# Minibinder replacements against a DUF3489 protein

The target is a DUF3489 domain-containing protein from Alphaproteobacteria.

Target sequence: MTNKTTNPPTKLDTLEKLLKRKNGASIAEMMKATGWQQHSVRGAVAGALKKRGYAITSDNTDGVRRYRIEASQ

Starting binder: MSDRARREMLMRILKALVKEFAEMVIAGSKDRRKKRELVEKIEATAKELQGLKLSNDEEEFVLSSLDIVPVWRKGQPFSSMFLNYLLDVAN

The two are predicted to dock like this:
Amino acid sequence: MTNKTTNPPTKLDTLEKLLKRKNGASIAEMMKATGWQQHSVRGAVAGALKKRGYAITSDNTDGVRRYRIEASQ
Amino acid sequence: MSDRARREMLMRILKALVKEFAEMVIAGSKDRRKKRELVEKIEATAKELQGLKLSNDEEEFVLSSLDIVPVWRKGQPFSSMFLNYLLDVAN
Repeated sequence: MTNKTTNPPTKLDTLEKLLKRKNGASIAEMMKATGWQQHSVRGAVAGALKKRGYAITSDNTDGVRRYRIEASQ
Repeated sequence: MSDRARREMLMRILKALVKEFAEMVIAGSKDRRKKRELVEKIEATAKELQGLKLSNDEEEFVLSSLDIVPVWRKGQPFSSMFLNYLLDVAN
């Protein structure tokens, strides 16, 4: 890893970015982006990101559950 | 028994099972038979809950509880973020 003037984003920051997109992310997409196993991604989404205060919703469309961060009010 | 009462009972049971399992894993318990029994009960209880209407938080806990099963069966280590989440909800 090259040294940077700022710290690189954490894997939690990576998940946060994916979940803020209009289409959110599936578990598989989050696993690919982080290199984490499924249970680790669930712990991050359901635990760590929720503790950051995000409202995280999900829906199952065409057999794929997608998670997203709802806009804060 | 109403679906609400059944859901609430099953959630209490699932939380107790998951709490015990996660605590055993964190403590480094070598009682593999007890952990296997807990995983089997967790799977059965969580699958019953999947047949009921659940809140977003309940559904996430049920899905997370089910993820215990493949990690256990493959003999893989559990992430600390995952165990911490399970205990936060179960306590």

All structures and binding effects here are computed predictions, and experiments might show something different.

## Helices 3 and 4 at the target surface

The mutant D67G is predicted to bind worse than the starting design. Binder Asp67, in helix 3, forms a salt bridge with target Arg42, hydrogen-bonds to Gln38 and rests against Gln38 and His39. Glycine has no side chain for any of this, and the mutant cannot be placed on the target with confidence.

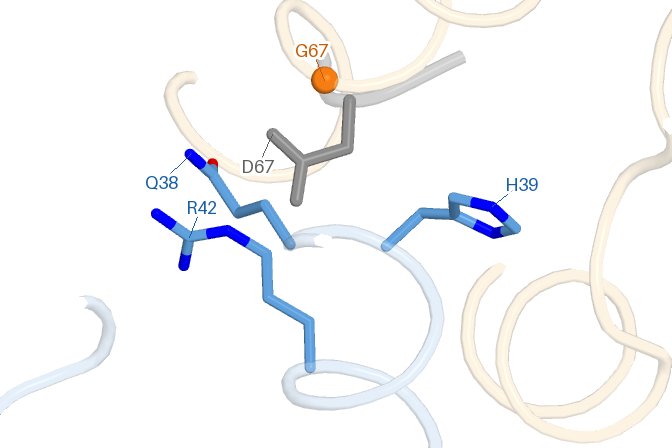
D67G, with the old side chain in gray, the new residue in orange, and target Gln38, His39 and Arg42 in blue. Here and below, any dashes link polar atoms that lie close in one sampled model; the text follows the consensus of the predictions, so the two can differ.

E60F/F82Y is predicted to impair binding severely. Binder Glu60, in helix 3, pairs with target Arg42 and lies against Tyr67, while binder Phe82, in helix 4, meets target His39. The mutant's binding mode is uncertain. Losing an acid beside an arginine is a plausible cost, but the added hydroxyl at 82 may also contribute.

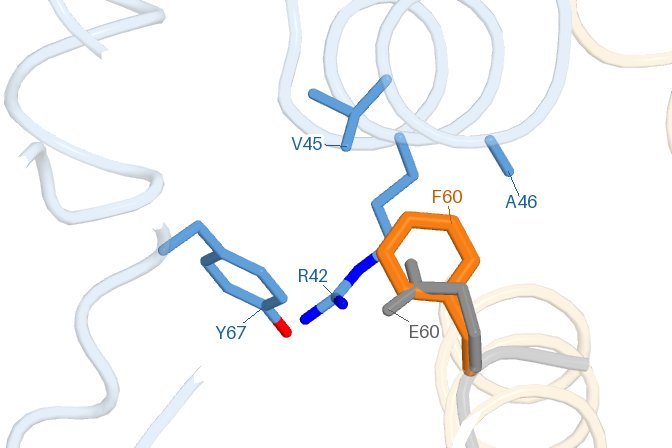
E60F with target Arg42, Val45, Ala46 and Tyr67.

With D57N/V71S, both in helix 3, predicted affinity falls. Binder Asp57 has no persistent partner in the starting design, whereas Val71 sits against target His39. Serine offers that ring less nonpolar surface, and asparagine removes a negative charge. No reliable complex emerges, and the two effects cannot be separated.

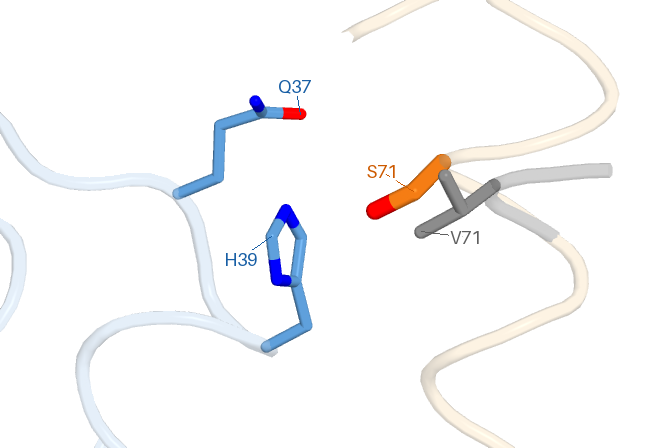
V71S with target Gln37 and His39.

D67P is computed to be highly unfavorable, and its placement is unresolved. Like glycine, proline removes the carboxylate that engages target Gln38 and Arg42. It also lacks the backbone NH that a helix uses for hydrogen bonding, so distortion of helix 3 may explain the larger penalty.

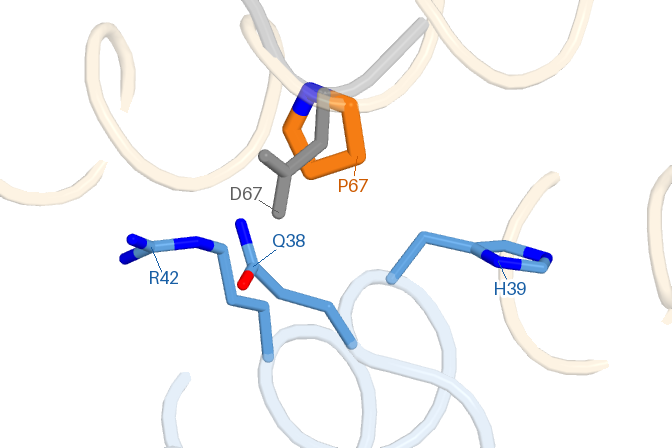
D67P laid onto the earlier design's pose, with target Gln38, His39 and Arg42.

V71Y/F82Y is predicted to destabilize the complex greatly. Binder Val71 and Phe82 both lean on target His39, from helices 3 and 4 respectively. Two tyrosines add bulk and polar groups around one histidine and may crowd it, although the modelled arrangement is too uncertain to confirm this.

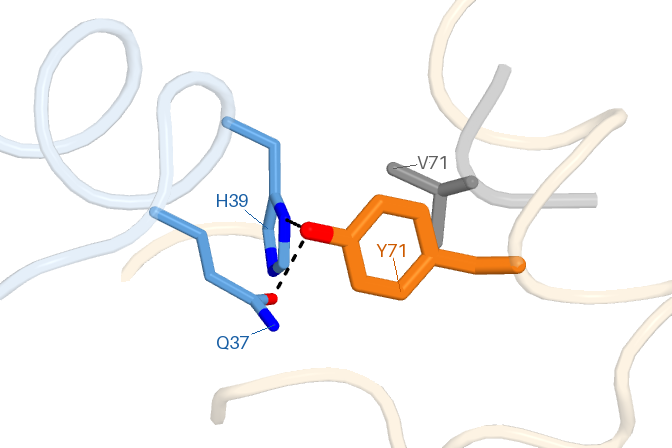
V71Y with target Gln37 and His39.

Predicted affinity falls sharply for E59W/Y85F, which has no dependable bound structure. Tryptophan cannot make the salt bridge from binder Glu59, in helix 3, to target Arg65. Binder Tyr85, in helix 4, covers target Ala46 and Gly47, and phenylalanine keeps its ring but drops the hydroxyl. The change at 59 is chemically more drastic, but neither is tested alone. The starting design remains the best design so far.

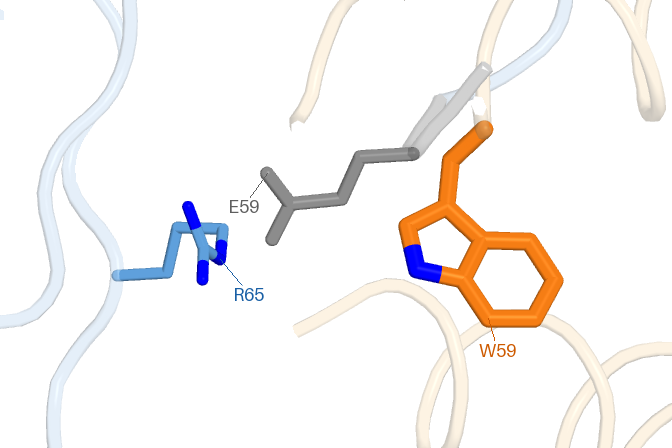
E59W laid onto the earlier design's pose, with target Arg65.

## The binder loop and its flanking helices

Q76E is predicted to improve binding. Binder Gln76, in the loop between helices 3 and 4, only grazes target Gln37, whereas Glu76 hydrogen-bonds to it. A carboxylate is a stronger acceptor than a neutral amide, which probably explains the gain. Q76E is carried forward.

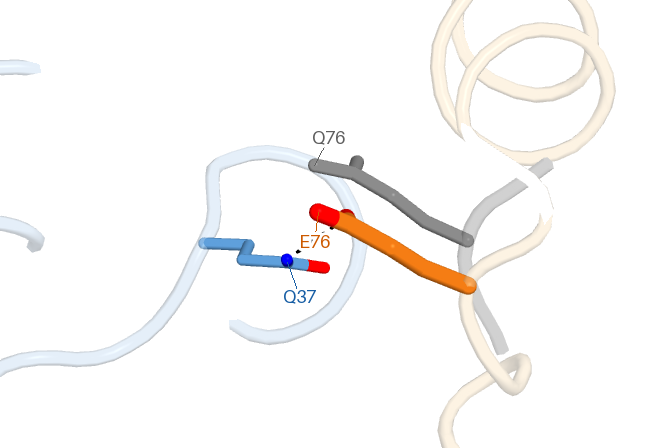
Q76E with target Gln37.

Adding D57I to this design is predicted to impair binding. Binder Asp57 now lies just within reach of target Lys50, while isoleucine finds no lasting partner. Binder Phe82 also loses contact with target Gly43, and Tyr85 with target Gly47. Removing a weak charge attraction at helix 3 may shift how helix 4 sits, and Asp57 is retained.

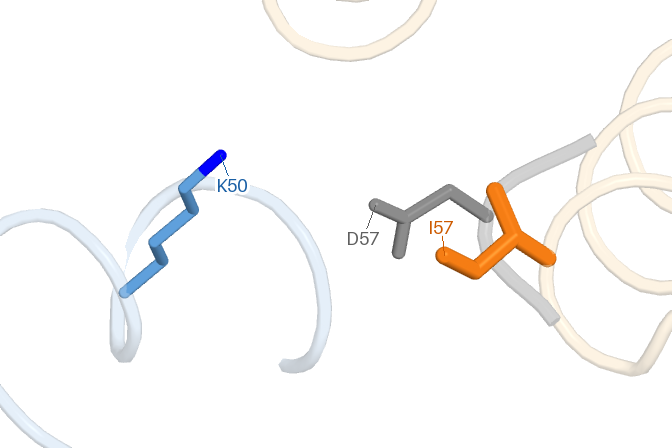
D57I with target Lys50.

The M81Q mutant is predicted to bind far worse than the best design so far. Binder Met81, in helix 4, nestles against target Trp36, Ala44 and Ala48. Glutamine is similar in length, but its polar amide is probably costly to bury on this nonpolar patch. The mutant has no well-defined position on the target and is dropped.

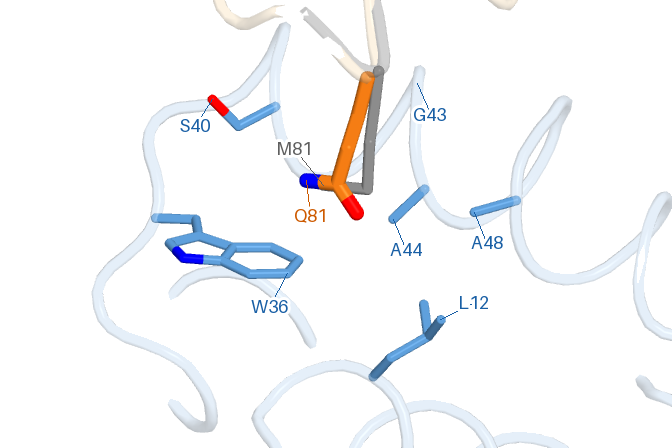
M81Q with target Leu12, Trp36, Ser40, Gly43, Ala44 and Ala48.

## Helix 3 around target Arg42, and helix 2

Predicted affinity rises with S64G. Binder Ser64, in helix 3, presses against target Arg42, which glycine only brushes. Binder Asn56 gains hydrogen bonds to target Arg65 and the backbone of Ser58, and binder Tyr85 reaches target Arg42. In exchange, binder Glu60 loses its salt bridge to that arginine, and Phe82 leaves target Gly43. The extra room may let the binder settle more favorably overall. S64G joins Q76E.

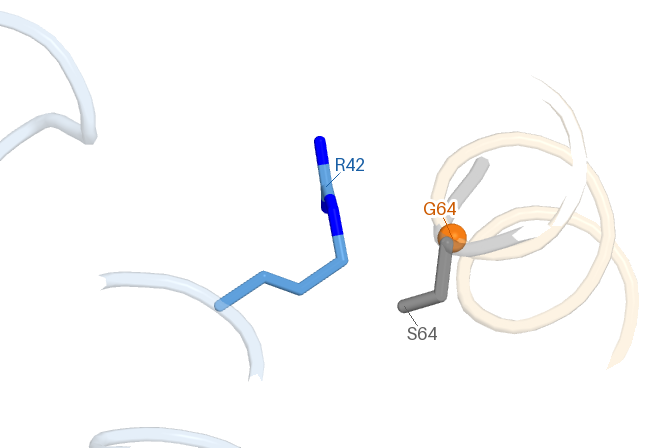
S64G with target Arg42.

V39A/S65G is predicted to stabilize the complex. Neither binder position 39, in helix 2, nor 65, in helix 3, consistently touches the target before or after. Binder Glu60 settles against target Arg42 and recovers its salt bridge, while binder Tyr85 withdraws from that arginine. The benefit appears indirect and cannot be assigned to either replacement, and both are kept.

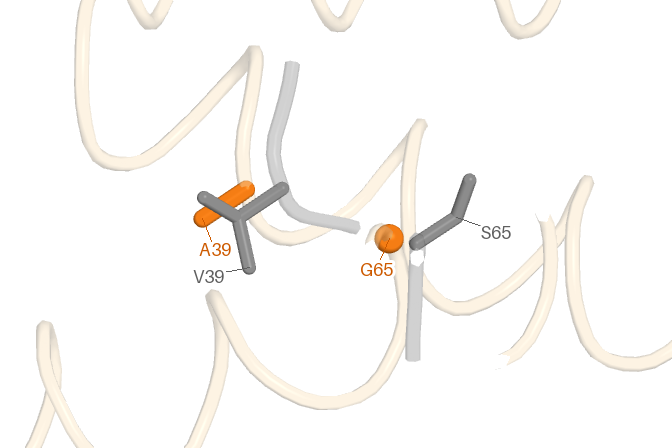
V39A/S65G, with no target residue close enough to be drawn.

K35M/L66F is computed to be strongly unfavorable. These binder positions, in helices 2 and 3, likewise make no sustained contact with the target in either form. Binder Asn56 loses its hydrogen bond to target Arg65, but that hardly explains so large a penalty. The pair is set aside.

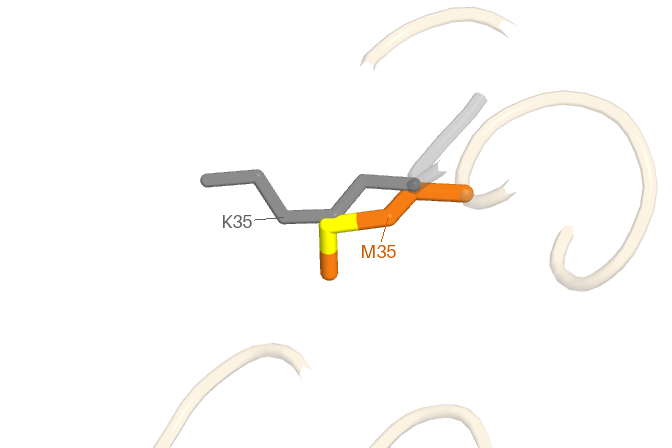
K35M, with no target residue close enough to be drawn.

## Along the target helix from Gln38 to Lys50

For D67P/S79Q, predicted affinity falls steeply, and the binder's placement becomes unreliable. Proline again removes binder Asp67 from target Gln38, His39 and Arg42. Binder Ser79, in the loop, makes a backbone hydrogen bond with target His39 and lies against Ser40, where glutamine would need more room. Since D67P alone carries a large penalty in the starting design, this mutant says little about S79Q.

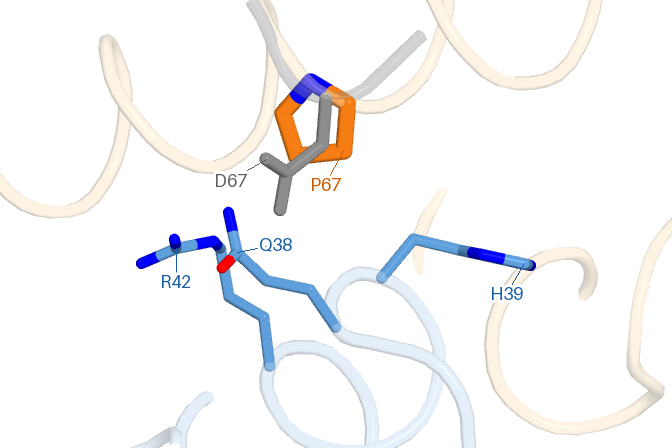
D67P laid onto the earlier design's pose, beside target Gln38, His39 and Arg42.

D57M/F82Y is predicted to bind worse than the best design so far. Binder Met57 loses the aspartate's faint contact with target Lys50, while Tyr82 stays against target His39. Binder Glu60 gives up its contact and salt bridge with target Arg42 and gains a hydrogen bond to Ser58, and binder Tyr85 picks up target Arg42 and Gly43. The new contacts seem not to repay the lost charge attractions, though either replacement could be responsible.

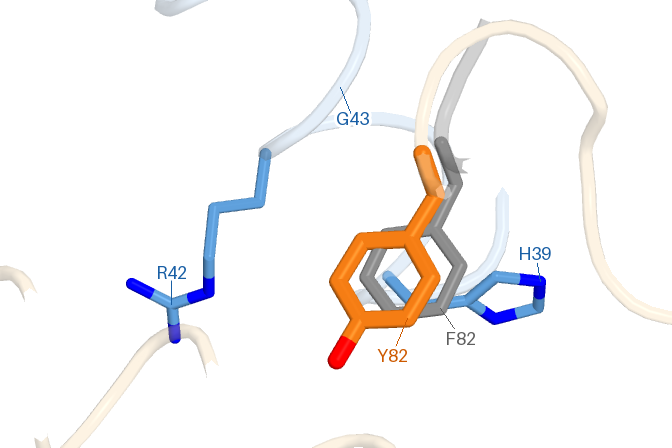
F82Y with target His39, Arg42 and Gly43.

E60D/E76Q is predicted to destabilize the complex. Binder Glu60 lies along target Arg42, Ala46 and Tyr67, with a salt bridge to the arginine and a hydrogen bond to the tyrosine. The shorter Asp60 keeps target Tyr67 but turns to Arg65 for its salt bridge and hydrogen-bonds to Ser58, while binder Tyr85 gains target Arg42 and Gly43. Restoring binder Gln76 forfeits the hydrogen bond to target Gln37. That reversal could explain the result by itself, so the cost of Asp60 is unclear. Both glutamates stay.

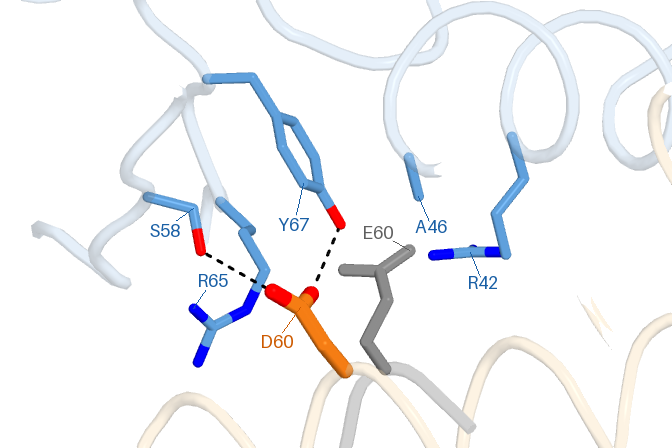
E60D with target Arg42, Ala46, Ser58, Arg65 and Tyr67.

L66F/P70E, in helix 3, is predicted to improve binding. Binder position 66 still has no regular partner, and Glu70 makes a glancing contact with target Gln38 that proline lacks. Binder Asp57 gains a salt bridge with target Lys50, although Asn56 loses its hydrogen bond to target Arg65 and Met81 slips off target Ala48. Removing a proline may relax the helix, and another acid may suit this basic surface. L66F also occurs in the unfavorable K35M/L66F, which suggests that the accompanying replacement makes the difference, but neither is isolated. The pair is carried forward.

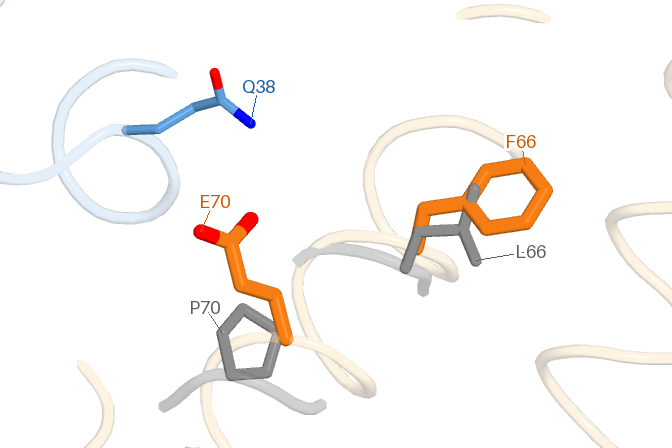
L66F/P70E with target Gln38.

M81F/Y85N, in helix 4, is predicted to bind much worse, with no trustworthy bound arrangement. Binder Met81 fits against target Trp36, Gly43 and Ala44, and Tyr85 lies over target Ala46 and Gly47. A rigid phenylalanine may fit less well than flexible methionine, and asparagine lacks the tyrosine's broad ring. Either or both could account for the loss.

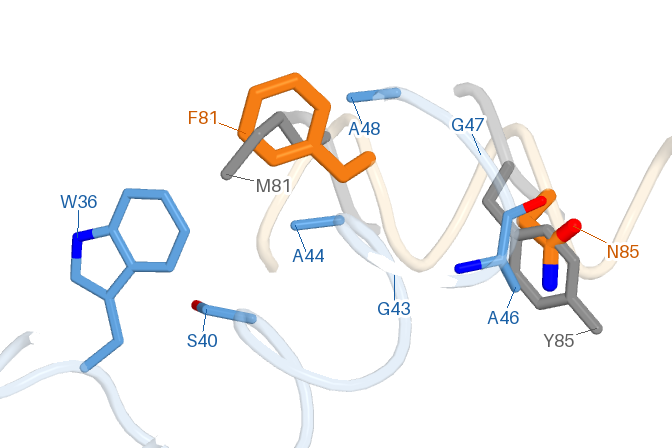
M81F/Y85N with target Trp36, Ser40, Gly43, Ala44, Ala46, Gly47 and Ala48.

## The whole interface

The best design overall carries V39A/S64G/S65G/L66F/P70E/Q76E. It is predicted to bind far better than the starting design, and its interface is modelled with confidence.

Final binder: MSDRARREMLMRILKALVKEFAEMVIAGSKDRRKKRELAEKIEATAKELQGLKLSNDEEEFVLGGFDIVEVWRKGEPFSSMFLNYLLDVAN

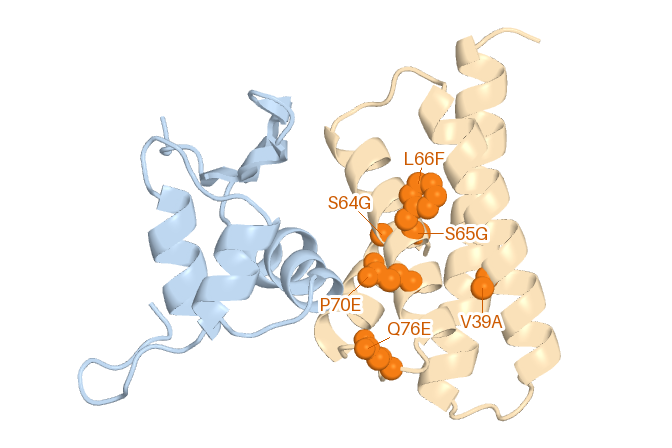
The final complex, with the target in pale blue, the binder in pale orange and the side chains that differ from the start as orange spheres.

The predictions favor a binder that meets this target's basic residues with acids. Binder Asp57 pairs with target Lys50, Glu59 with Arg65, Glu60 and Asp67 with Arg42, and Asp88 with Lys51. Hydrogen bonds link binder Asn56, Glu60, Asp67, Glu76 and Ser79 to target Ser58, Tyr67, Gln38, Gln37 and His39, respectively. Single replacements support the acids at 57, 67 and 76 most directly. Evidence for 59 and 60 comes from double mutants, and 88 is untested.

They also favor close nonpolar contact with the target helix. Flexible binder Met81 fits the patch beside target Trp36, binder Val71 and Phe82 flank target His39, binder Leu63 lies along target Arg42, and the ring of binder Tyr85 covers target Ala46 and Gly47. Of these, only Met81 is tested alone. Glycine is preferred over serine at binder position 64, while V39A/S65G and L66F/P70E are supported only as pairs.

The changes to avoid, by these predictions, are removing the interface acids, placing glycine or especially proline at binder position 67, and putting a polar amide at 81. Tyrosine at 82 also deserves caution, since every mutant containing it is predicted to bind worse, although each carries a second replacement.